# Nanobody mutations against a DUF2508 family protein from Bacillota

Target sequence: MDARLEENLKAVLAKAATLAAGFFEPPRTALPVTDLYTAVEEAKADWVAARQYFETVTDPDLIDFAIFNLEAAERRYTYLLKQARACGGTG

Starting nanobody, numbered sequentially along the chain: QVQLVESGGGLVQAGGSLTLSCVASGRSVRYLTVGWFRQAPGKEREFVAAISSRDGSTNYADSVKGRFTISRDDAKNTVYLQMNSLKPEETAVYYCAAVYATFIRVSPDDYDYWGQGTQVTVSS

In silico complex, binder last:
């Protein structure tokens, strides 16, 4: 088996195990405030990374993927930031 | 790497008009949200206007709405700011800024690429 293929399969199986663990945990109705601020910072970093990825794209066939990735990251950041401000605008 | 060059600044009488140009190189402006910011001496850089990448939607600071118009010419890779009915308090260095984004951004901190600035002086 190709080592790259085995590595990718292990990553997929690890993500599936994480999702299954979340399935057995009690339901959550809202994110804690500290988790929300962490999520905002992570979403900002993902958006910055998507901007940096798009800077490197030269293949016209990948431009659409890079744009969709960029827009998704931007939307997630904008949504989470709005949620964090609505939860009391803590500084 | 995106580079931005502003031009079109200068001295103008109050009530007059100027058109600023921002020529981009390195990447097409159709992928960039482009904004104009200005900074008067001793003040913070403030948002003036922006145009979003793919759909060309625009947003303006309240103080300039109805007097300023931002537009984009993809063939020339240039963004314009038409400034009408200029007031002396609009004397400032005007900066063009850009970022790979699809939405309007009003914070200078959201922009990655900046021009050198062009001076606009409005005399009374």
């Amino acid at each position: 088996m190709d080592a790259r293929l085995e590595e990718n399969l292990k990553a997929v199986l690890a993500k599936a195990a994480t999702l299954a663990a979340g399935f057995f945990e009690p339901p959550r109705t809202a994110l804690p405030v500290t988790d929300l601020y962490t999520a905002v910072e992570e979403a900002k970093a993902d958006w910055v990374a998507a901007r940096q990825y798009f800077e490197t794209v030269t293949d016209p066939d990948l431009i659409d993927f890079a744009i969709f990735n960029l827009e998704a990251a931007e939307r997630r950041y904008t949504y989470l930031l709005k949620q964090a401000r609505a939860c009391g605008g803590t500084g | 790497q995106v580079q931005l060059v502003e031009s079109g600044g200068g001295l103008v009488q109050a009530g007059g008009s100027l058109t600023l140009s921002c020529v981009a190189s390195g990447r097409s402006v159709r992928y960039l949200t482009v904004g104009w910011f200005r900074q008067a001496p001793g003040k913070e850089r403030e948002f003036v206007a922006a145009i979003s990448s793919r759909d060309g939607s625009t947003n303006y600071a309240d103080s300039v709405k109805g007097r300023f118009t931002i537009s984009r010419d993809d063939a020339k890779n240039t963004v314009y700011l038409q400034m009408n009915s200029l007031k002396p308090e609009e004397t400032a260095v005007y900066y063009c800024a850009a970022v790979y984004a699809t939405f309007i951004r009003v914070s200078p901190d959201d922009y990655d690429y900046w021009g050198q600035g062009t001076q606009v002086t409005v005399s009374s």

All structures and binding effects described here were computed, not measured.

## Y100K/D112G

The first candidate, Y100K/D112G, was inferior by the score to the starting design, which remained the reference (the best design so far). In the nanobody's CDR3 loop, Tyr100 had packed against the target's Arg51, Phe54, Glu55 and Leu70 and hydrogen-bonded to Glu55, while Asp112 had formed a salt bridge with Arg51. The candidate had no reliable binding pose, and either mutation could have been responsible.

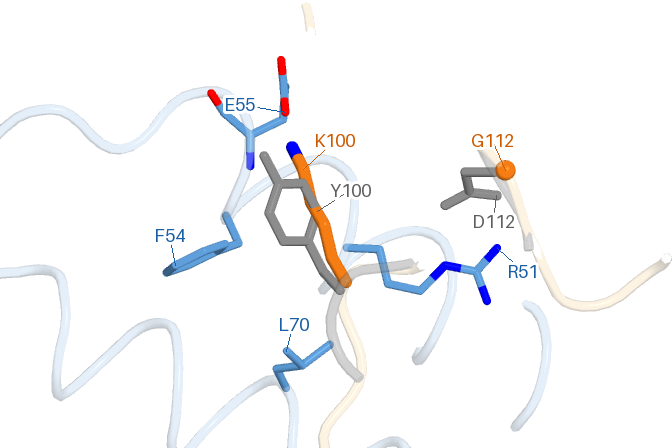
Y100K/D112G laid onto the reference pose, with old side chains in gray, new ones in orange, and target Arg51, Phe54, Glu55 and Leu70 in blue. Only one of the repeated predictions is pictured each time, with dashes for its possible hydrogen bonds; some don't hold up in repeat predictions, and the text doesn't count them.

## Y100K

Y100K alone also proved inferior. Even with Asp112 intact, the nanobody could not be placed confidently. Lysine might in principle pair with the target's Glu55, but its flexible chain probably replaced the flat ring poorly and brought positive charge near Arg51.

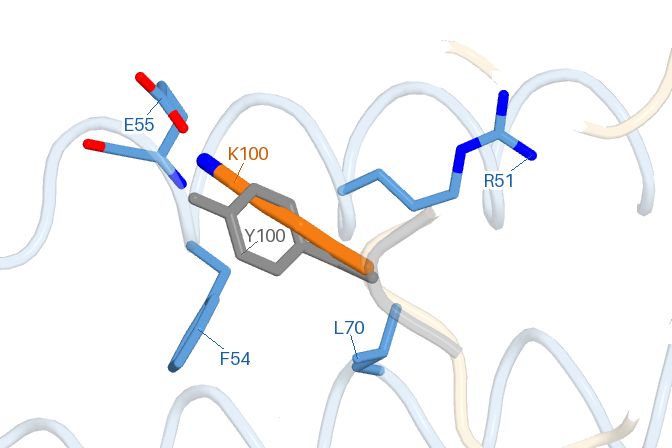
Y100K overlaid on the reference pose beside target Arg51, Phe54, Glu55 and Leu70.

## Y100R

The score put Y100R below the reference. Arginine offers a planar end group and several hydrogen-bond donors, yet no dependable pose emerged. A charged group seemed a poor substitute for a ring lying against the target's hydrophobic Phe54 and Leu70.

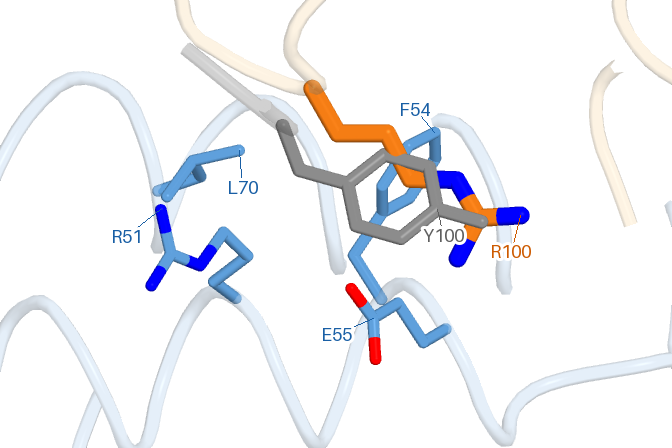
Y100R with target Arg51, Phe54, Glu55 and Leu70.

## F103H

F103H, in CDR3, scored about level with the reference and was not kept. Like phenylalanine, histidine packed against the target's Glu74 and Arg75 and made a backbone hydrogen bond to Glu74. Charged residues have carbon-rich stems that serve as packing surfaces, and either ring apparently covered these adequately.

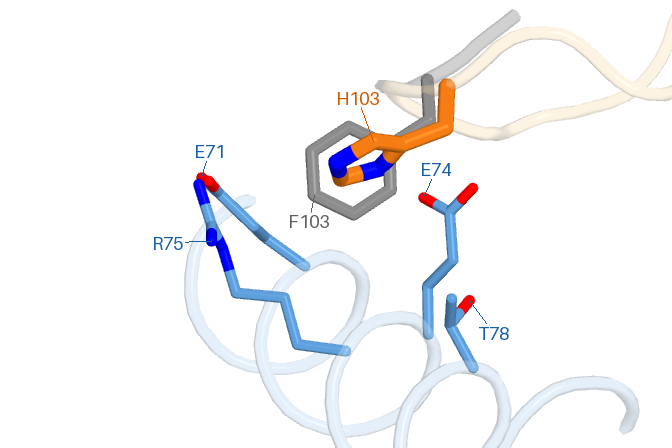
F103H with target Glu71, Glu74, Arg75 and Thr78.

## T102Y

With T102Y, the score was essentially unchanged and the reference stood. Thr102 in CDR3 had hydrogen-bonded to the target's Glu74 through both backbone and side chain. Tyrosine retained only the backbone bond but added packing on Glu71, so gain and loss may have cancelled.

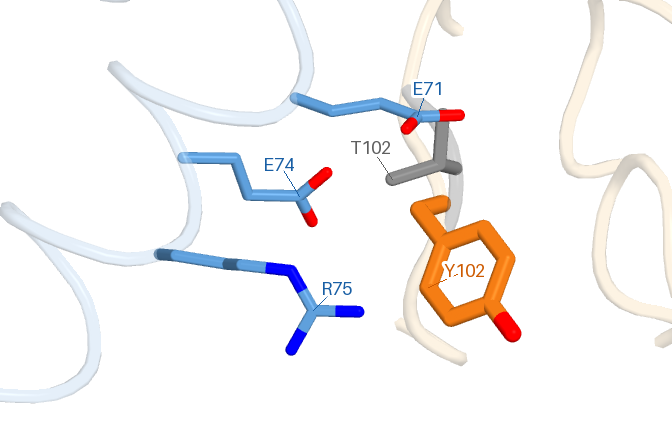
T102Y with target Glu71, Glu74 and Arg75.

## T102S/F103L

The candidate T102S/F103L was superior by the score and became the reference. Ser102 preserved both hydrogen bonds to the target's Glu74 and added packing on Glu71. Leu103 kept the backbone bond and the packing on Glu74 and Arg75, showing that these contacts did not require a ring. In CDR1, Arg27 also gained packing on the target's Phe54. The smaller pair may have let the loop settle more closely, but neither mutation could be credited separately.

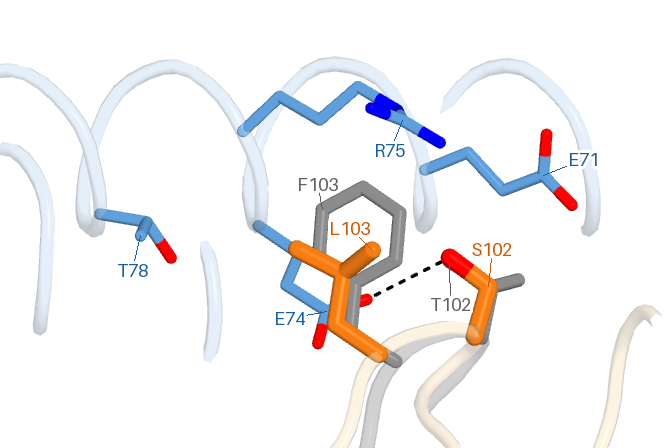
T102S/F103L with target Glu71, Glu74, Arg75 and Thr78.

## Y100F/R105F

Y100F/R105F was far inferior to the new reference. Arg105 in CDR3 had packed on the target's Trp47, formed a salt bridge with Glu74 and hydrogen-bonded to Thr78. Phenylalanine can supply neither polar interaction, and at position 100 it also lacked the hydroxyl for bonding to Glu55. No credible pose remained, and this candidate could not separate the two losses.

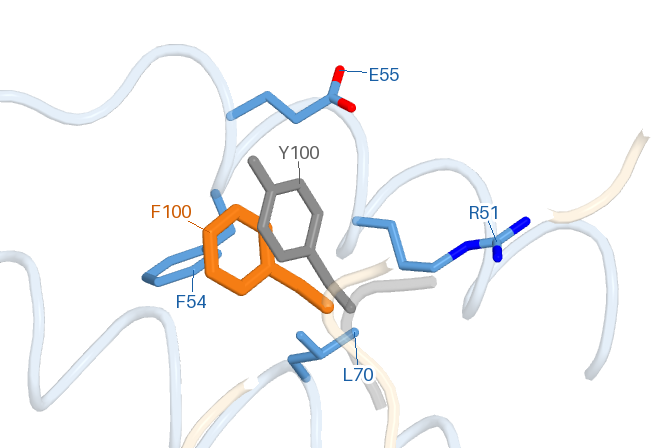
The Y100F mutation with target Arg51, Phe54, Glu55 and Leu70.

## L103D/Y113F

By the score, L103D/Y113F was inferior. Asp103 held the backbone bond to the target's Glu74 but gave up leucine's packing and set one negative charge beside another. At the end of CDR3, Phe113 lost tyrosine's hydrogen bond to Glu55 and hardly reached that residue. Both mutations plausibly hurt, despite a new backbone bond from the nanobody's Val2 to Glu55.

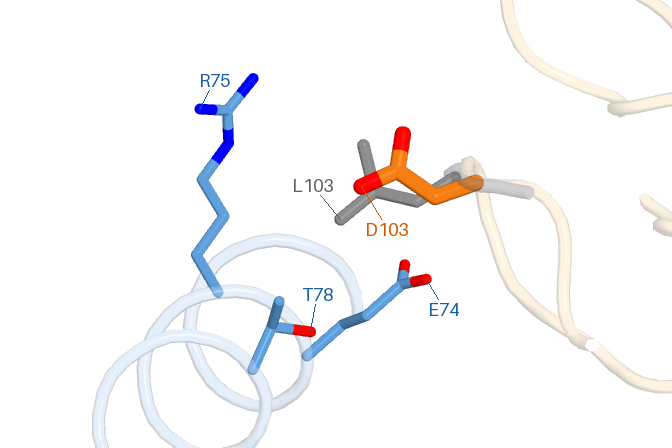
The L103D mutation with target Glu74, Arg75 and Thr78.

## L103N

L103N fell far below the reference, leaving no trustworthy pose. Asparagine is uncharged, so repulsion could not be the cause. Compared with leucine, phenylalanine or histidine, this short polar side chain probably offered too little packing surface to the target's Glu74 and Arg75. The contacts did not explain why the aspartate candidate had fared less badly.

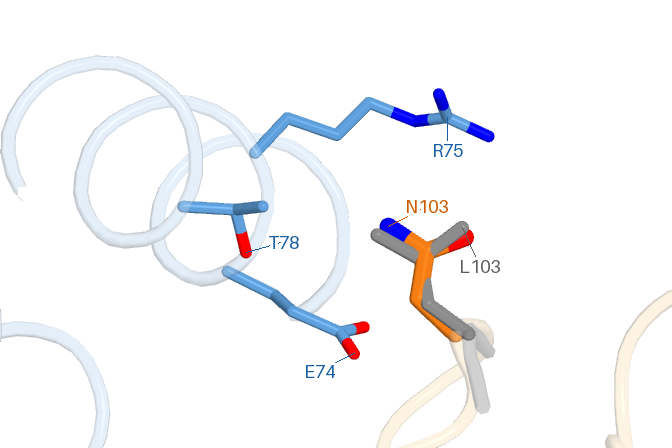
L103N overlaid on the reference pose beside target Glu74, Arg75 and Thr78.

## Y100E/A101R

The score rated Y100E/A101R far inferior, and its pose was uncertain. Glutamate removed the Tyr100 ring and introduced negative charge near the target's Glu55. Neighboring Ala101 had only grazed Trp47, Leu70 and Glu74, but light contact need not mean there is room for an arginine. Repulsion, crowding or lost packing could each have contributed.

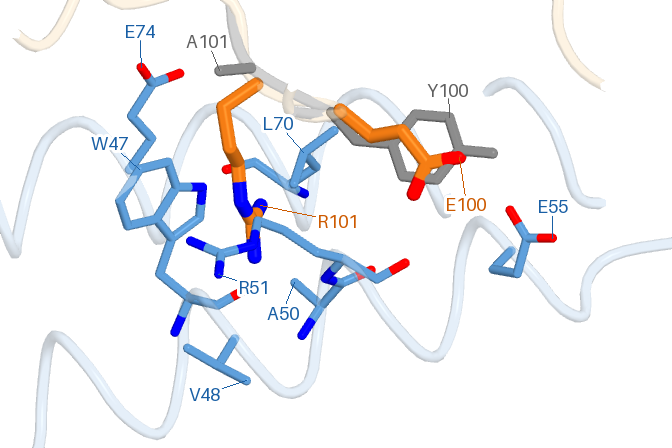
Y100E/A101R overlaid on the reference pose among target Trp47, Val48, Ala50, Arg51, Glu55, Leu70 and Glu74.

## S28F

S28F, in CDR1, was superior by the score and was carried forward. Ser28 had made no consistent contact, whereas phenylalanine packed on the target's Phe54 and Val57, where a helix gives way to a loop. The nanobody's Arg27 stopped packing on Phe54 and moved its hydrogen bond from that residue's backbone to the backbone of Glu55. Tyr100 also lost its hydrogen bond to Glu55. Covering the hydrophobic patch apparently outweighed these losses.

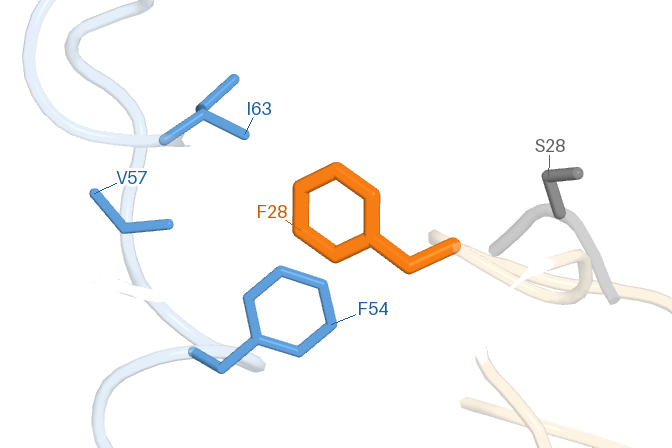
S28F with target Phe54, Val57 and Ile63.

## V99E/Y100F

The combination V99E/Y100F was far inferior to the updated reference. Val99 in CDR3 had packed on the target's Trp47 and Arg51, and Tyr100 on Arg51, Phe54 and Glu55. Although glutamate might have paired with Arg51, no convincing pose formed. Partly burying a charge against Trp47 was a plausible cost, though the mutation was not tested alone.

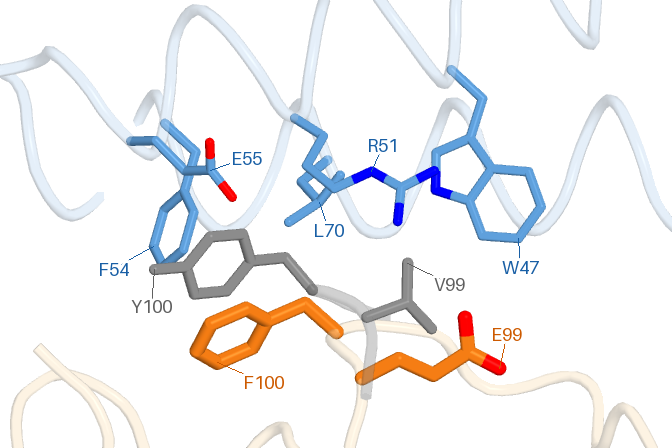
V99E/Y100F with target Trp47, Arg51, Phe54, Glu55 and Leu70.

## Y100N

Y100N came out far inferior by the score. Asn100 hydrogen-bonded to the target's Glu55 and still packed on Phe54, but no longer on Arg51 or Glu55. Elsewhere, the nanobody's Phe28 lost contact with Val57, and its Asp112 came close to the like-charged Glu55. A hydrogen bond was evidently not enough here, suggesting that the ring's broad surface mattered more.

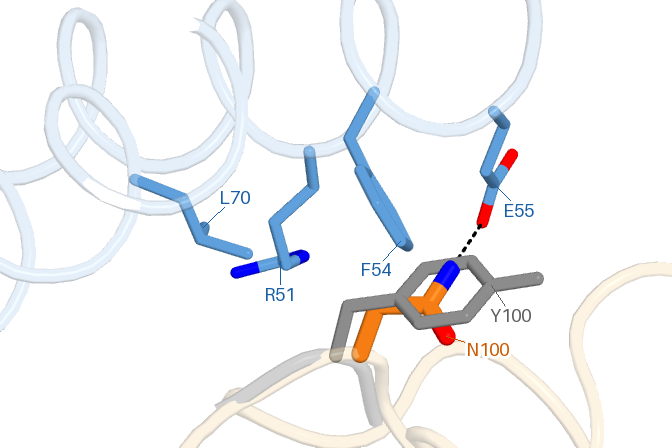
Y100N with target Arg51, Phe54, Glu55 and Leu70.

## Y113K

The score found Y113K superior, making it the next reference. Tyrosine's hydrogen bond to the target's Glu55 became a salt bridge from lysine, and the nanobody's Asp110 gained a backbone hydrogen bond to Arg51. Lysine probably suited position 113, unlike position 100, because it could complement the glutamate without sacrificing extensive packing.

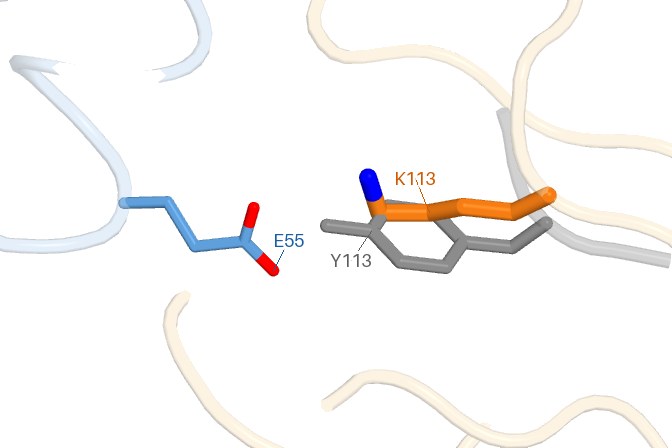
Y113K with target Glu55.

## F28T/Y100F

F28T/Y100F scored as inferior to that reference. Thr28 still packed on the target's Phe54 but no longer on Val57. Phe100 retained Arg51, Phe54 and Glu55 while losing Leu70, and the nanobody's Asp110 stopped packing on Tyr77. Hydrophobic coverage thus shrank at both mutated sites.

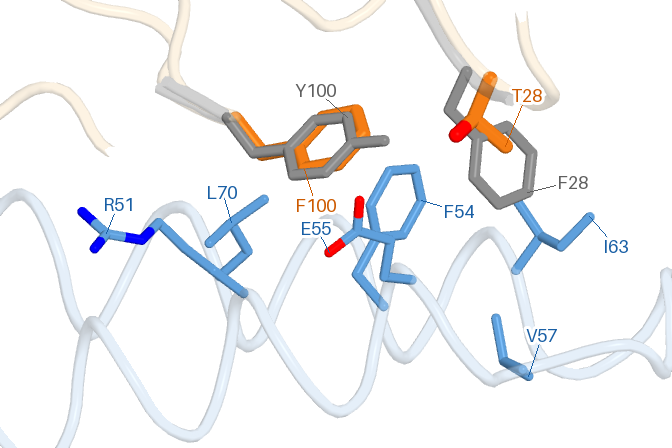
F28T/Y100F with target Arg51, Phe54, Glu55, Val57, Ile63 and Leu70.

## Y100F

On its own, Y100F was about equal to the reference and was not adopted. The ring again packed on the target's Arg51, Phe54 and Glu55, and the same Leu70 and Tyr77 contacts disappeared. The hydroxyl was therefore dispensable in this background, which pointed to F28T as the cost in the preceding candidate. It also cast suspicion on R105F and V99E, though those were tested on earlier references.

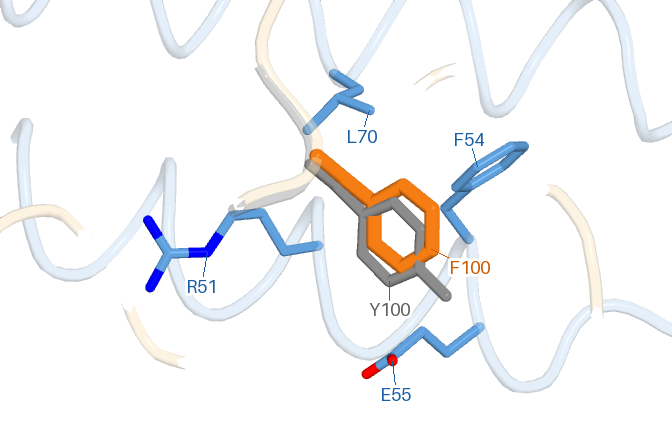
Y100F with target Arg51, Phe54, Glu55 and Leu70.

## D110N

D110N was far inferior by the score. Asp110 in CDR3 had formed a salt bridge with the target's Lys44, packed on Trp47 and Tyr77, and hydrogen-bonded to Tyr77 and, through the backbone, to Arg51. Asparagine has nearly the same shape but no charge, and it yielded no reliable pose. The carboxylate probably anchored this whole network.

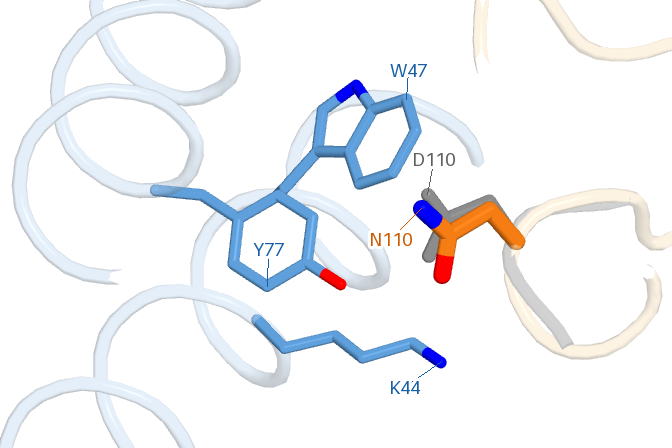
D110N overlaid on the reference pose beside target Lys44, Trp47 and Tyr77.

## Y100F/I104P

Y100F/I104P roughly tied with the reference, which stayed in place. Neither isoleucine nor proline at CDR3 position 104 touched the target consistently, and the loop seemed to tolerate proline's rigid backbone. The Leu70 and Tyr77 packing was lost as with Y100F alone. Arg54 in the nanobody's CDR2 gained a salt bridge with the target's Glu71, without evident benefit.

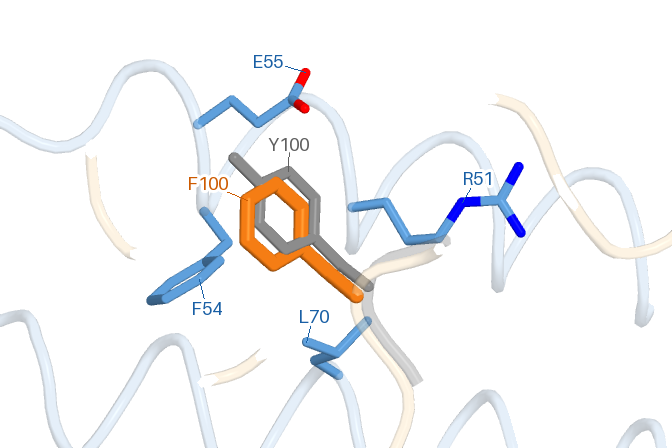
The Y100F mutation with target Arg51, Phe54, Glu55 and Leu70.

## F28V

The score placed F28V far below the reference. Like threonine, valine packed on the target's Phe54 but missed Val57, suggesting that hydrophobicity without reach was insufficient. The nanobody also lost the hydrogen bond from Ser102 to Arg75 and the packing of Asp110 on Tyr77. Why valine cost so much more than threonine was not clear from the contacts.

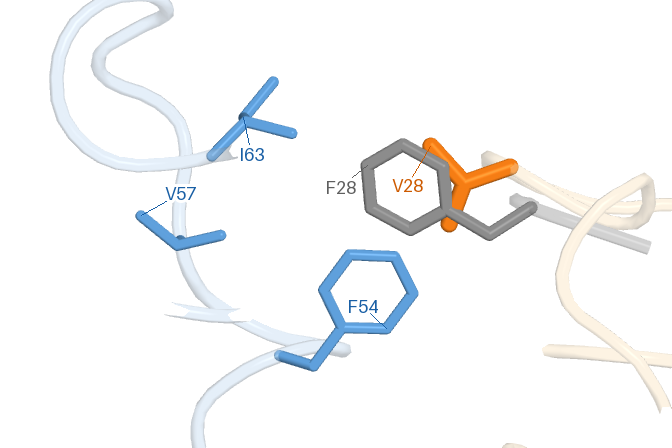
F28V with target Phe54, Val57 and Ile63.

## S28F/T102S/F103L/Y113K

The best design carried S28F/T102S/F103L/Y113K. It was far superior to the start by the score, with a confidently predicted interface.

Final nanobody: QVQLVESGGGLVQAGGSLTLSCVASGRFVRYLTVGWFRQAPGKEREFVAAISSRDGSTNYADSVKGRFTISRDDAKNTVYLQMNSLKPEETAVYYCAAVYASLIRVSPDDYDKWGQGTQVTVSS

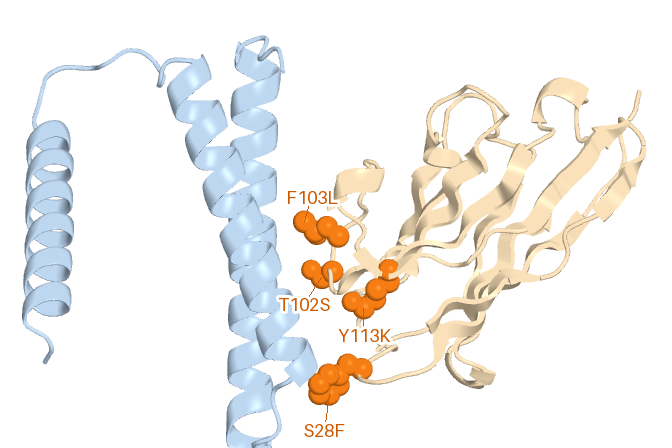
The final complex, with the target in pale blue, the nanobody in pale orange and the mutated side chains as orange spheres.

## What the target wants from a binder

The predictions favored aromatic rings around the target's Phe54: phenylalanine at nanobody position 28, long enough to reach Val57, and tyrosine or phenylalanine at 100, spanning Arg51 to Glu55. Around the target's Glu74 and Arg75, they favored Ser102 for hydrogen bonding together with Leu103 for packing.

Charge was favored where it met a complementary partner, with nanobody Asp110 facing Lys44 and Lys113 facing Glu55. The salt bridges from Arg105 to Glu74 and Asp112 to Arg51, and the packing of Val99 on Trp47 and Arg51, also appeared worth keeping, although none of these positions was mutated alone.

The predictions argued against small side chains at 28, charged or short polar ones at 100, short polar ones at 103, and removal of the negative charge at 110.